The target is a nucleic acid-binding protein from Streptomyces.

Target sequence: MATTYEFPSDLLAGQEELHQVRAELSALLKRLPWSVEPMDGFSDDTGWRKVERPASPGWTEDEQAEVEKLRRREHELTVFVSTHRFWAEVAAADRVEARSRLKHVHETAAEGE

Starting minibinder sequence: MSREEYERITNSMSLEELEEIVRRFAEKYGARRLARRLLRELREYGSLDVKIKIFKIYFYYYS

Co-folded model of the target and the binder:
Amino acid sequence: MATTYEFPSDLLAGQEELHQVRAELSALLKRLPWSVEPMDGFSDDTGWRKVERPASPGWTEDEQAEVEKLRRREHELTVFVSTHRFWAEVAAADRVEARSRLKHVHETAAEGE
Amino acid sequence: MSREEYERITNSMSLEELEEIVRRFAEKYGARRLARRLLRELREYGSLDVKIKIFKIYFYYYS
């Protein structure tokens, strides 16, 4: 068997969704204020170094729910992909390579596009 | 992820897989002393904590 693997369609779909969920979660967290709870700003220029922190409006209920939903889905997909029955069909010596290939399948597809 | 979710994942992975993850990580990042310690602990104790650490290496660092 060369390093090319024919992953089952459900495993491929799970990995693709996992990649998308992780990317969406990352983008969302980057847009959100630094704190979930509303916080006043802070500035302290009297210590050993300047410390500044802008005020944070916190997260809305909808933002909190969206993050929680994405994290829950991320965990579900991680378990699904990692415990898939396909791995038992791959020789034990080849499984880590196979897992790595699946993990990066989106990178190969992105380059091909 | 909860400890129970990690346990389900690591129970589905063979010791051979876990050892190979450690070896590949050491080769890629030059972390030979850490790898020898992890392999020793995995072989001698096989604790869930060690297996979780190895899975995290695969999931977050090993490419």

Every structure and outcome below reflects how a prediction model sees the interface, and none is a laboratory measurement.

The first design carries R24E in binder helix 2, where the arginine lies against target V96 and E97 and forms a salt bridge with the latter. The mutation is strongly disfavored by the calculation, and the starting sequence remains the working design. No reliable binding mode emerges, probably because an attractive charge pair becomes a repulsive one.

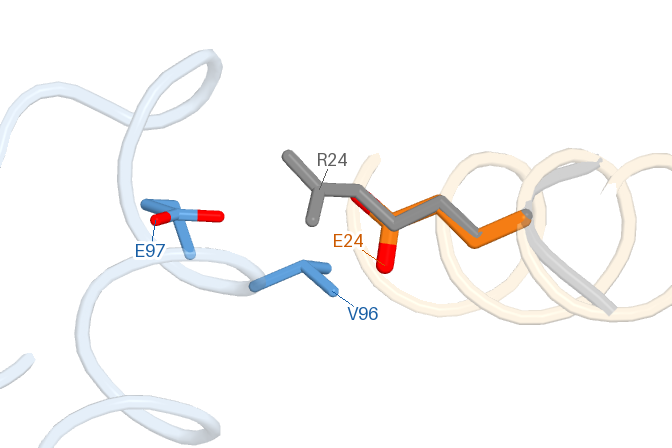
R24E overlaid on the earlier pose, with the old side chain in gray, the new one in orange and target V96 and E97 in blue. The close-ups each come from a single predicted structure, whose polar contacts are dashed; the description keeps to bonds found in a majority of the models.

I9L changes a helix 1 residue that rests on target T78, V79 and S82. By the model, this design is far less likely to bind, and it cannot be placed with confidence. Leucine is similarly hydrophobic but branches farther from the backbone, so shape appears to matter here.

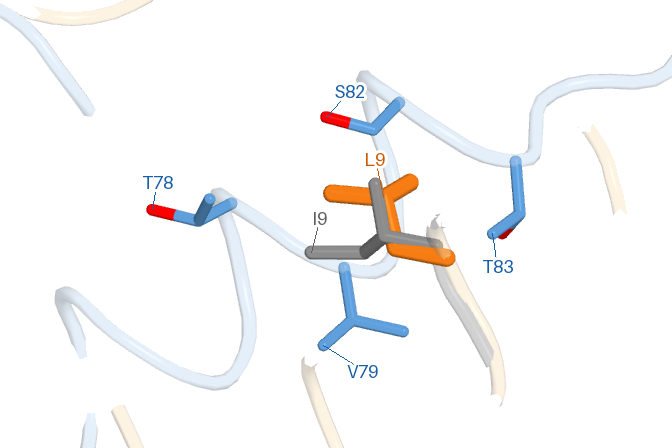
I9L overlaid on the earlier pose, beside target T78, V79, S82 and T83.

R8Q replaces the neighboring arginine, which only grazes target V79 and T83. The modelled interface is essentially unchanged, and the mutation is not kept. Glutamine makes the same marginal contacts, suggesting that the charge contributes little.

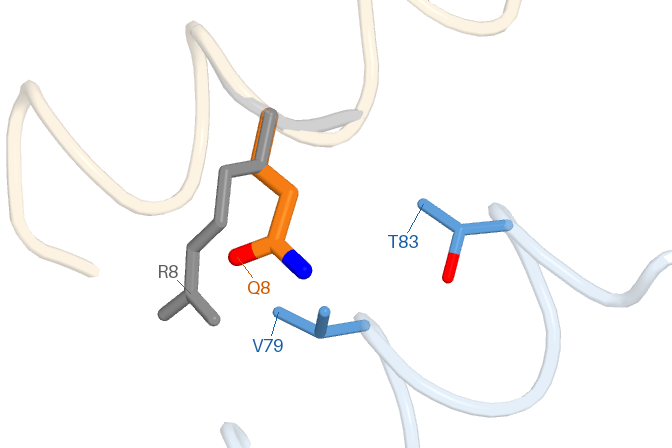
R8Q with target V79 and T83.

R24A trims the side chain that meets target V96 and pairs with E97. The design is inferior by the score, and its placement is uncertain. Alanine introduces no opposing charge, so the arginine's own contacts seem valuable; repulsion would explain the larger penalty for glutamate.

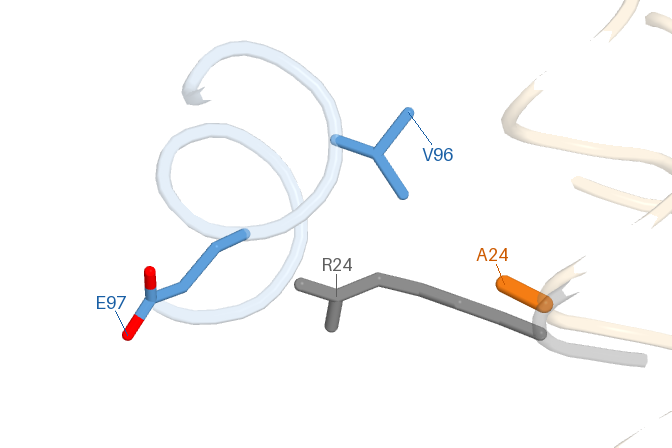
R24A with target V96 and E97.

E5K reverses the charge of a helix 1 residue in contact with target V79. This is expected to hurt considerably, and the model finds no dependable arrangement of the chains. A contact with valine does not readily explain such sensitivity.

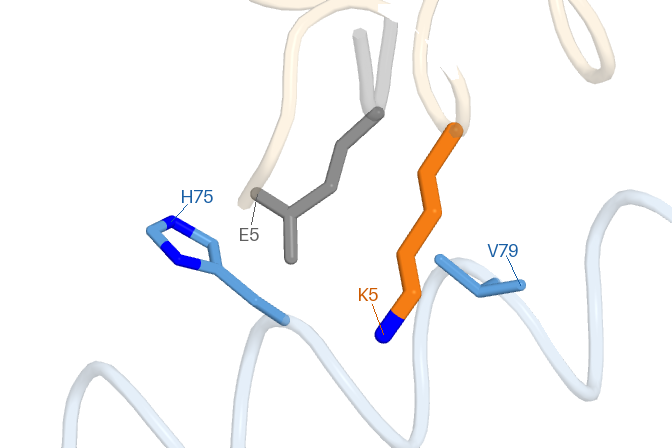
E5K with target H75 and V79.

In helix 4, F59E replaces a phenylalanine that touches target R22 and T78 and hydrogen-bonds through its backbone to K103. The calculation favors the mutation, which enters the working design. Glutamate keeps the backbone bond but not the packing. An acid may suit the positive surroundings of target R22 and K103 better than a ring does, although no salt bridge appears in this structure.

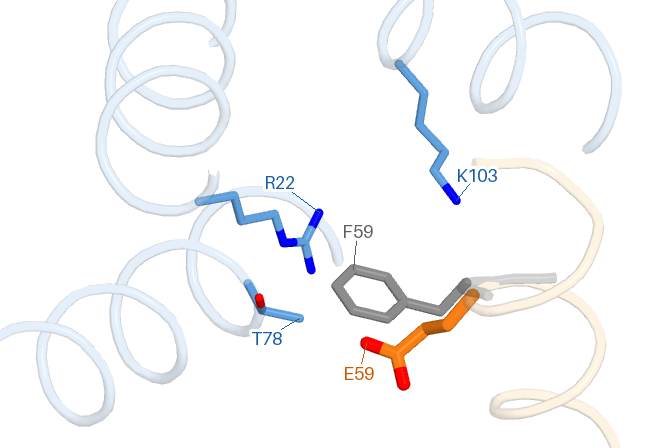
F59E with target R22, T78 and K103.

Y58T alters the adjacent tyrosine, which lies along target R99 and K103, hydrogen-bonds to the backbone of R99 and uses its own backbone to bond to K103. The modelled interface deteriorates. Threonine makes no consistent contact, and binder E59 also loses its bond to target K103. A large side chain is probably needed to hold this end of helix 4 against the target.

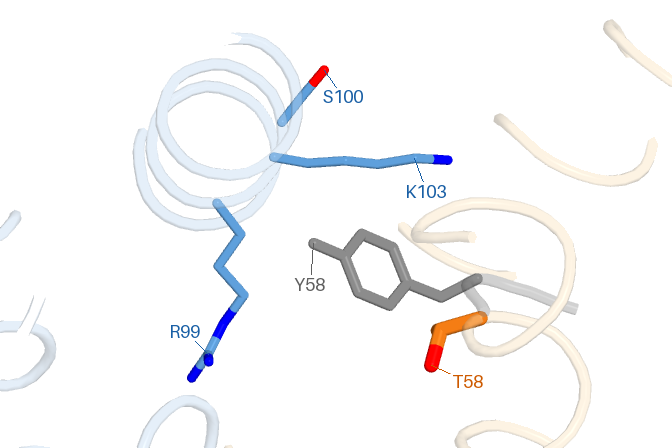
Y58T with target R99, S100 and K103.

S14A removes a hydroxyl from the loop between binder helices 1 and 2, at a residue that lightly brushes target A92 and R95. The result is superior by the score and becomes the working design. Alanine is just as peripheral as serine, so the contacts leave the gain unexplained.

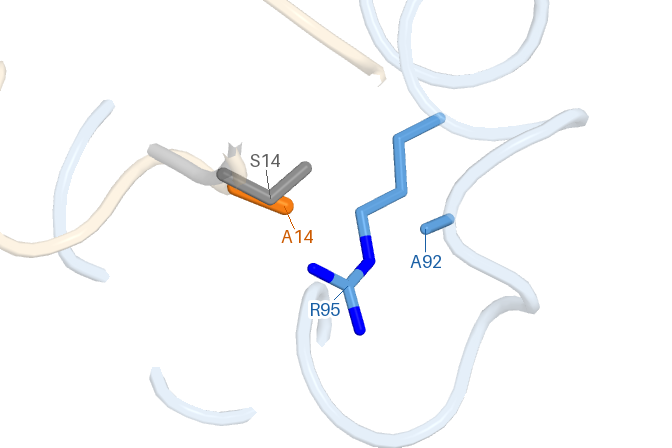
S14A with target A92 and R95.

E17V substitutes a helix 2 glutamate that sits against target R95 and forms salt bridges with both R95 and R99. Binding becomes much less likely by the model, which yields no trustworthy complex. A short, nonpolar side chain presumably leaves both arginines without their charge partner.

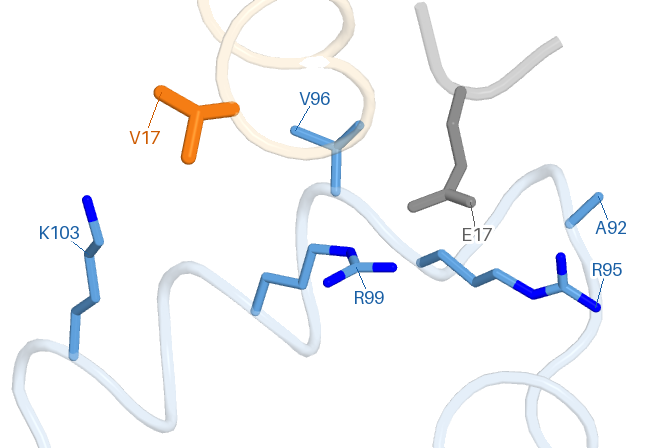
E17V overlaid on the earlier pose, among target A92, R95, V96, R99 and K103.

I9T puts a smaller, polar residue where isoleucine covers target T78, V79 and S82. The calculation heavily disfavors it and leaves the binder's position unresolved. Threonine retains the branching near the backbone, whereas leucine retained the hydrophobicity; together they suggest that the site needs both.

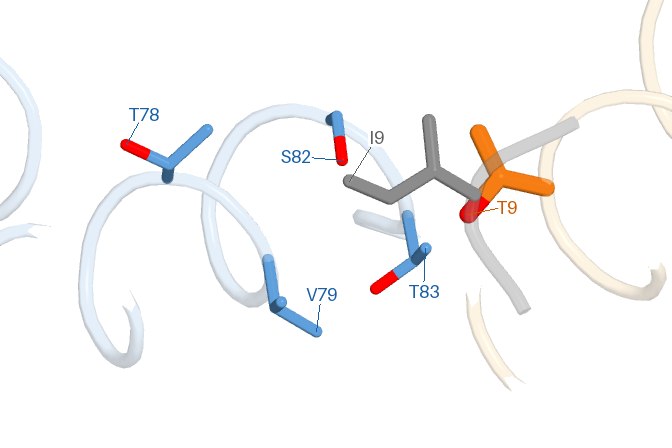
I9T with target T78, V79, S82 and T83.

M13Q changes a loop methionine that scarcely reaches target R99. This design is far inferior by the score, with no well-defined binding mode. So faint a contact does not account for the loss, though methionine might support the loop's conformation in a way that a polar amide cannot.

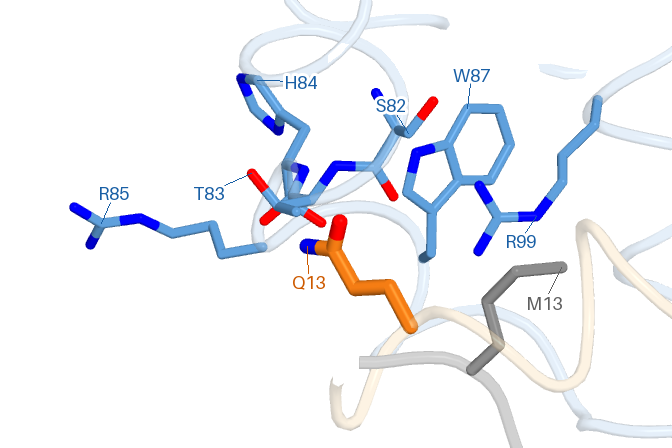
M13Q overlaid on the earlier pose, near target S82, T83, H84, R85, W87 and R99.

Y58W enlarges the aromatic residue lying against target R99 and K103. The modelled interface improves, and the mutation is carried forward. Tryptophan spans target V96, R99, S100 and K103, with a backbone hydrogen bond to K103. Elsewhere, binder M13 settles against target R99, and binder F55 against target T78. The broader ring seems to fill this surface more completely, consistent with the loss seen for threonine.

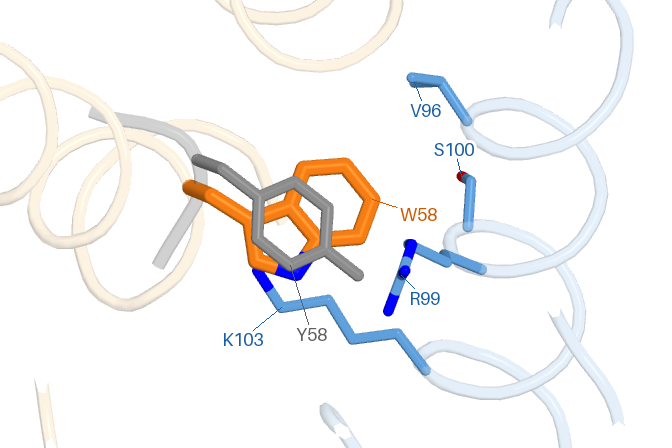
Y58W with target V96, R99, S100 and K103.

At the binder's C terminus, S63D replaces a serine whose backbone hydrogen-bonds to target H104. The mutation is expected to hurt badly, and the predicted pose is unreliable. An extra negative charge beside the terminal carboxylate may be unwelcome, but the contacts do not establish a cause.

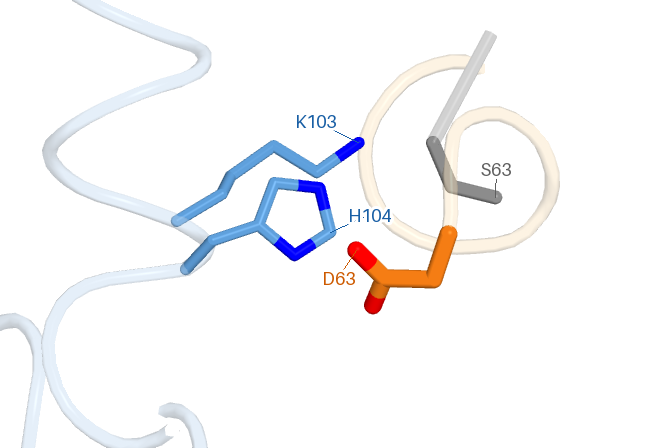
S63D with target K103 and H104.

E16L makes a hydrophobic substitution in helix 2, where glutamate contacts target A92 and A93. The model rates this design much less likely to bind and cannot position it with any certainty. Although the alanines are nonpolar, the acid may be useful for its proximity to target R95.

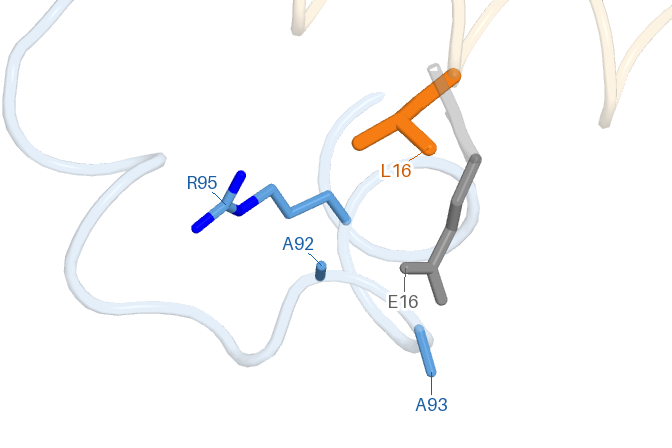
E16L overlaid on the earlier pose, beside target A92, A93 and R95.

F55P exchanges a helix 4 phenylalanine that now rests on target T78 and S82. It is sharply disfavored by the calculation, and no convincing complex forms. Proline removes the aromatic surface and lacks the amide hydrogen used in helical bonding, so both packing and helix geometry probably suffer.

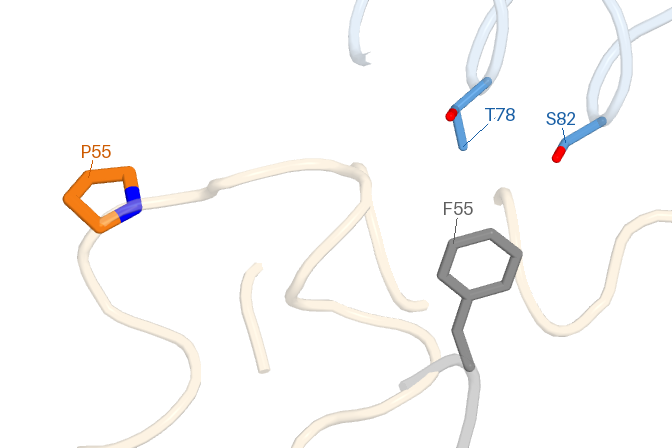
F55P overlaid on the earlier pose, beside target T78 and S82.

M1Y places a ring at the binder's N terminus, where methionine lies against target H75 and T78. By the score, the design is greatly inferior, and its orientation on the target is in doubt. The flexible methionine may fit a surface that the bulkier, more rigid tyrosine cannot.

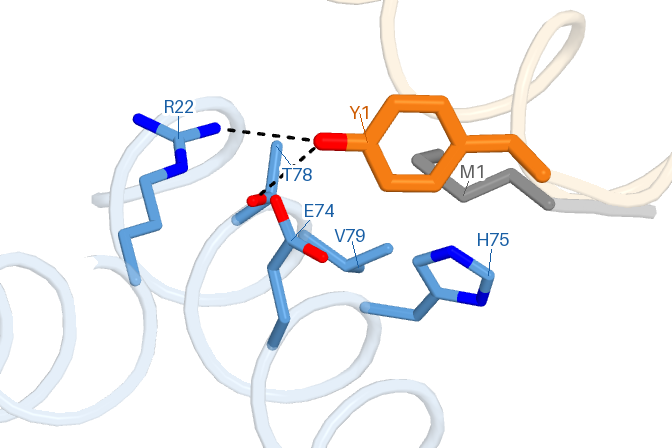
M1Y with target R22, E74, H75, T78 and V79.

S63H changes the terminal serine that bonds through its backbone to target H104. This mutation is expected to help and joins the working design. Histidine only skims H104, without the hydrogen bond, while binder E59 gains packing against target R22 and T78. The benefit may therefore be indirect, through a small adjustment in how helix 4 sits.

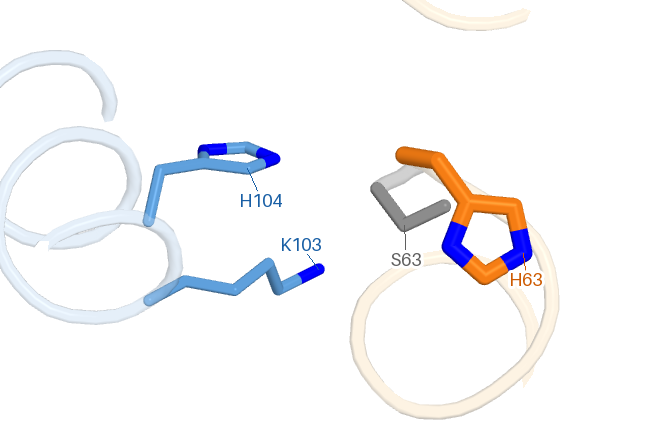
S63H with target K103 and H104.

M13Q is next made in the current working design, where the methionine is in fuller contact with target R99. The calculation again disfavors it strongly and gives no secure placement. The same result in both backgrounds points to a need for methionine's nonpolar character in this loop.

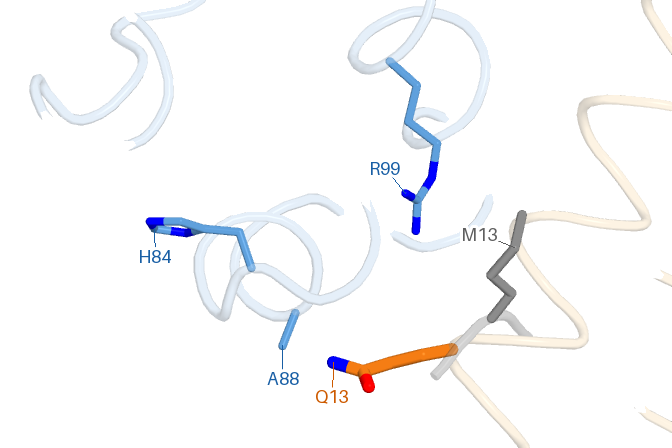
M13Q overlaid on the earlier pose, near target H84, A88 and R99.

E59Y replaces a glutamate that now touches target R22 and T78 and forms a salt bridge with R22. The modelled interface deteriorates severely. Tyrosine still meets both residues and adds a hydrogen bond to target E74, but the salt bridge is gone. Binder I9, E17 and F55 also lose their respective contacts with target T83, V96 and S82. Since glutamate also outranks phenylalanine, this position appears to prefer an acid to an aromatic ring.

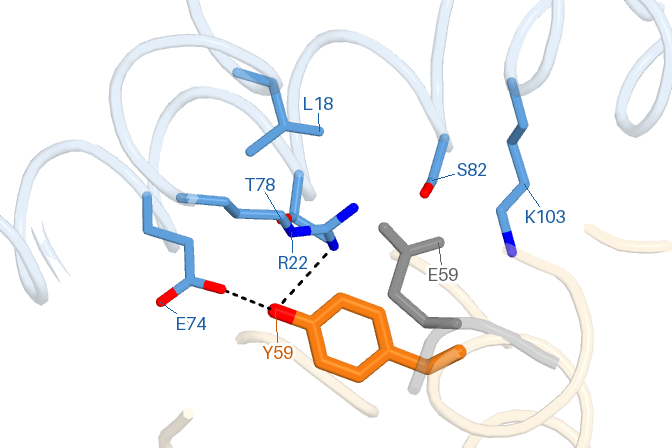
E59Y with target L18, R22, E74, T78, S82 and K103.

The best design overall is S14A/Y58W/F59E/S63H. Its interface is confidently predicted, and by the model it is far more likely to bind than the starting sequence.

Final sequence: MSREEYERITNSMALEELEEIVRRFAEKYGARRLARRLLRELREYGSLDVKIKIFKIWEYYYH

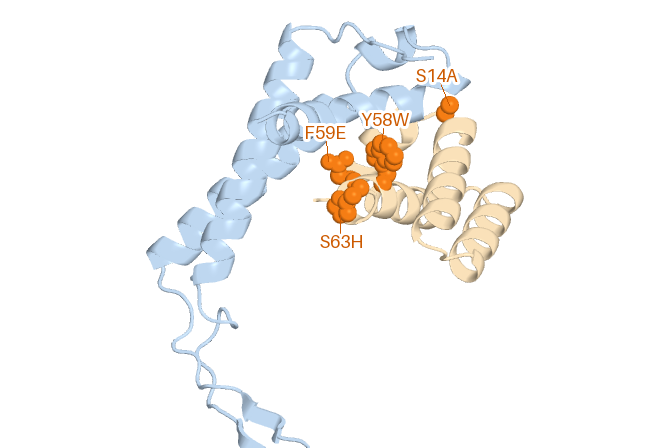
The final complex, with the target in pale blue, the binder in pale orange and the S14A/Y58W/F59E/S63H side chains as orange spheres.

For this target, the predictions favor a binder that matches the exposed charges: glutamate at position 17 for target R95 and R99, arginine at 24 for target E97, and glutamate at 59 for target R22. They also favor well-shaped nonpolar packing, with binder I9 on target V79, S82 and T83, binder F55 on target T78 and S82, and a broad tryptophan at 58 across target V96, R99, S100 and K103. Around these, the model prefers to retain binder M1, E5, M13 and E16, and favors alanine at 14 and histidine at 63, for less evident reasons. Position 8 accepts arginine or glutamine.

The predictions argue against removing or reversing the paired charges, shrinking residue 58, placing an aromatic ring at 59, or introducing proline at 55 or aspartate at 63. Even a conservative exchange at position 9, or a polar one at the seemingly peripheral position 13, is expected to hurt substantially.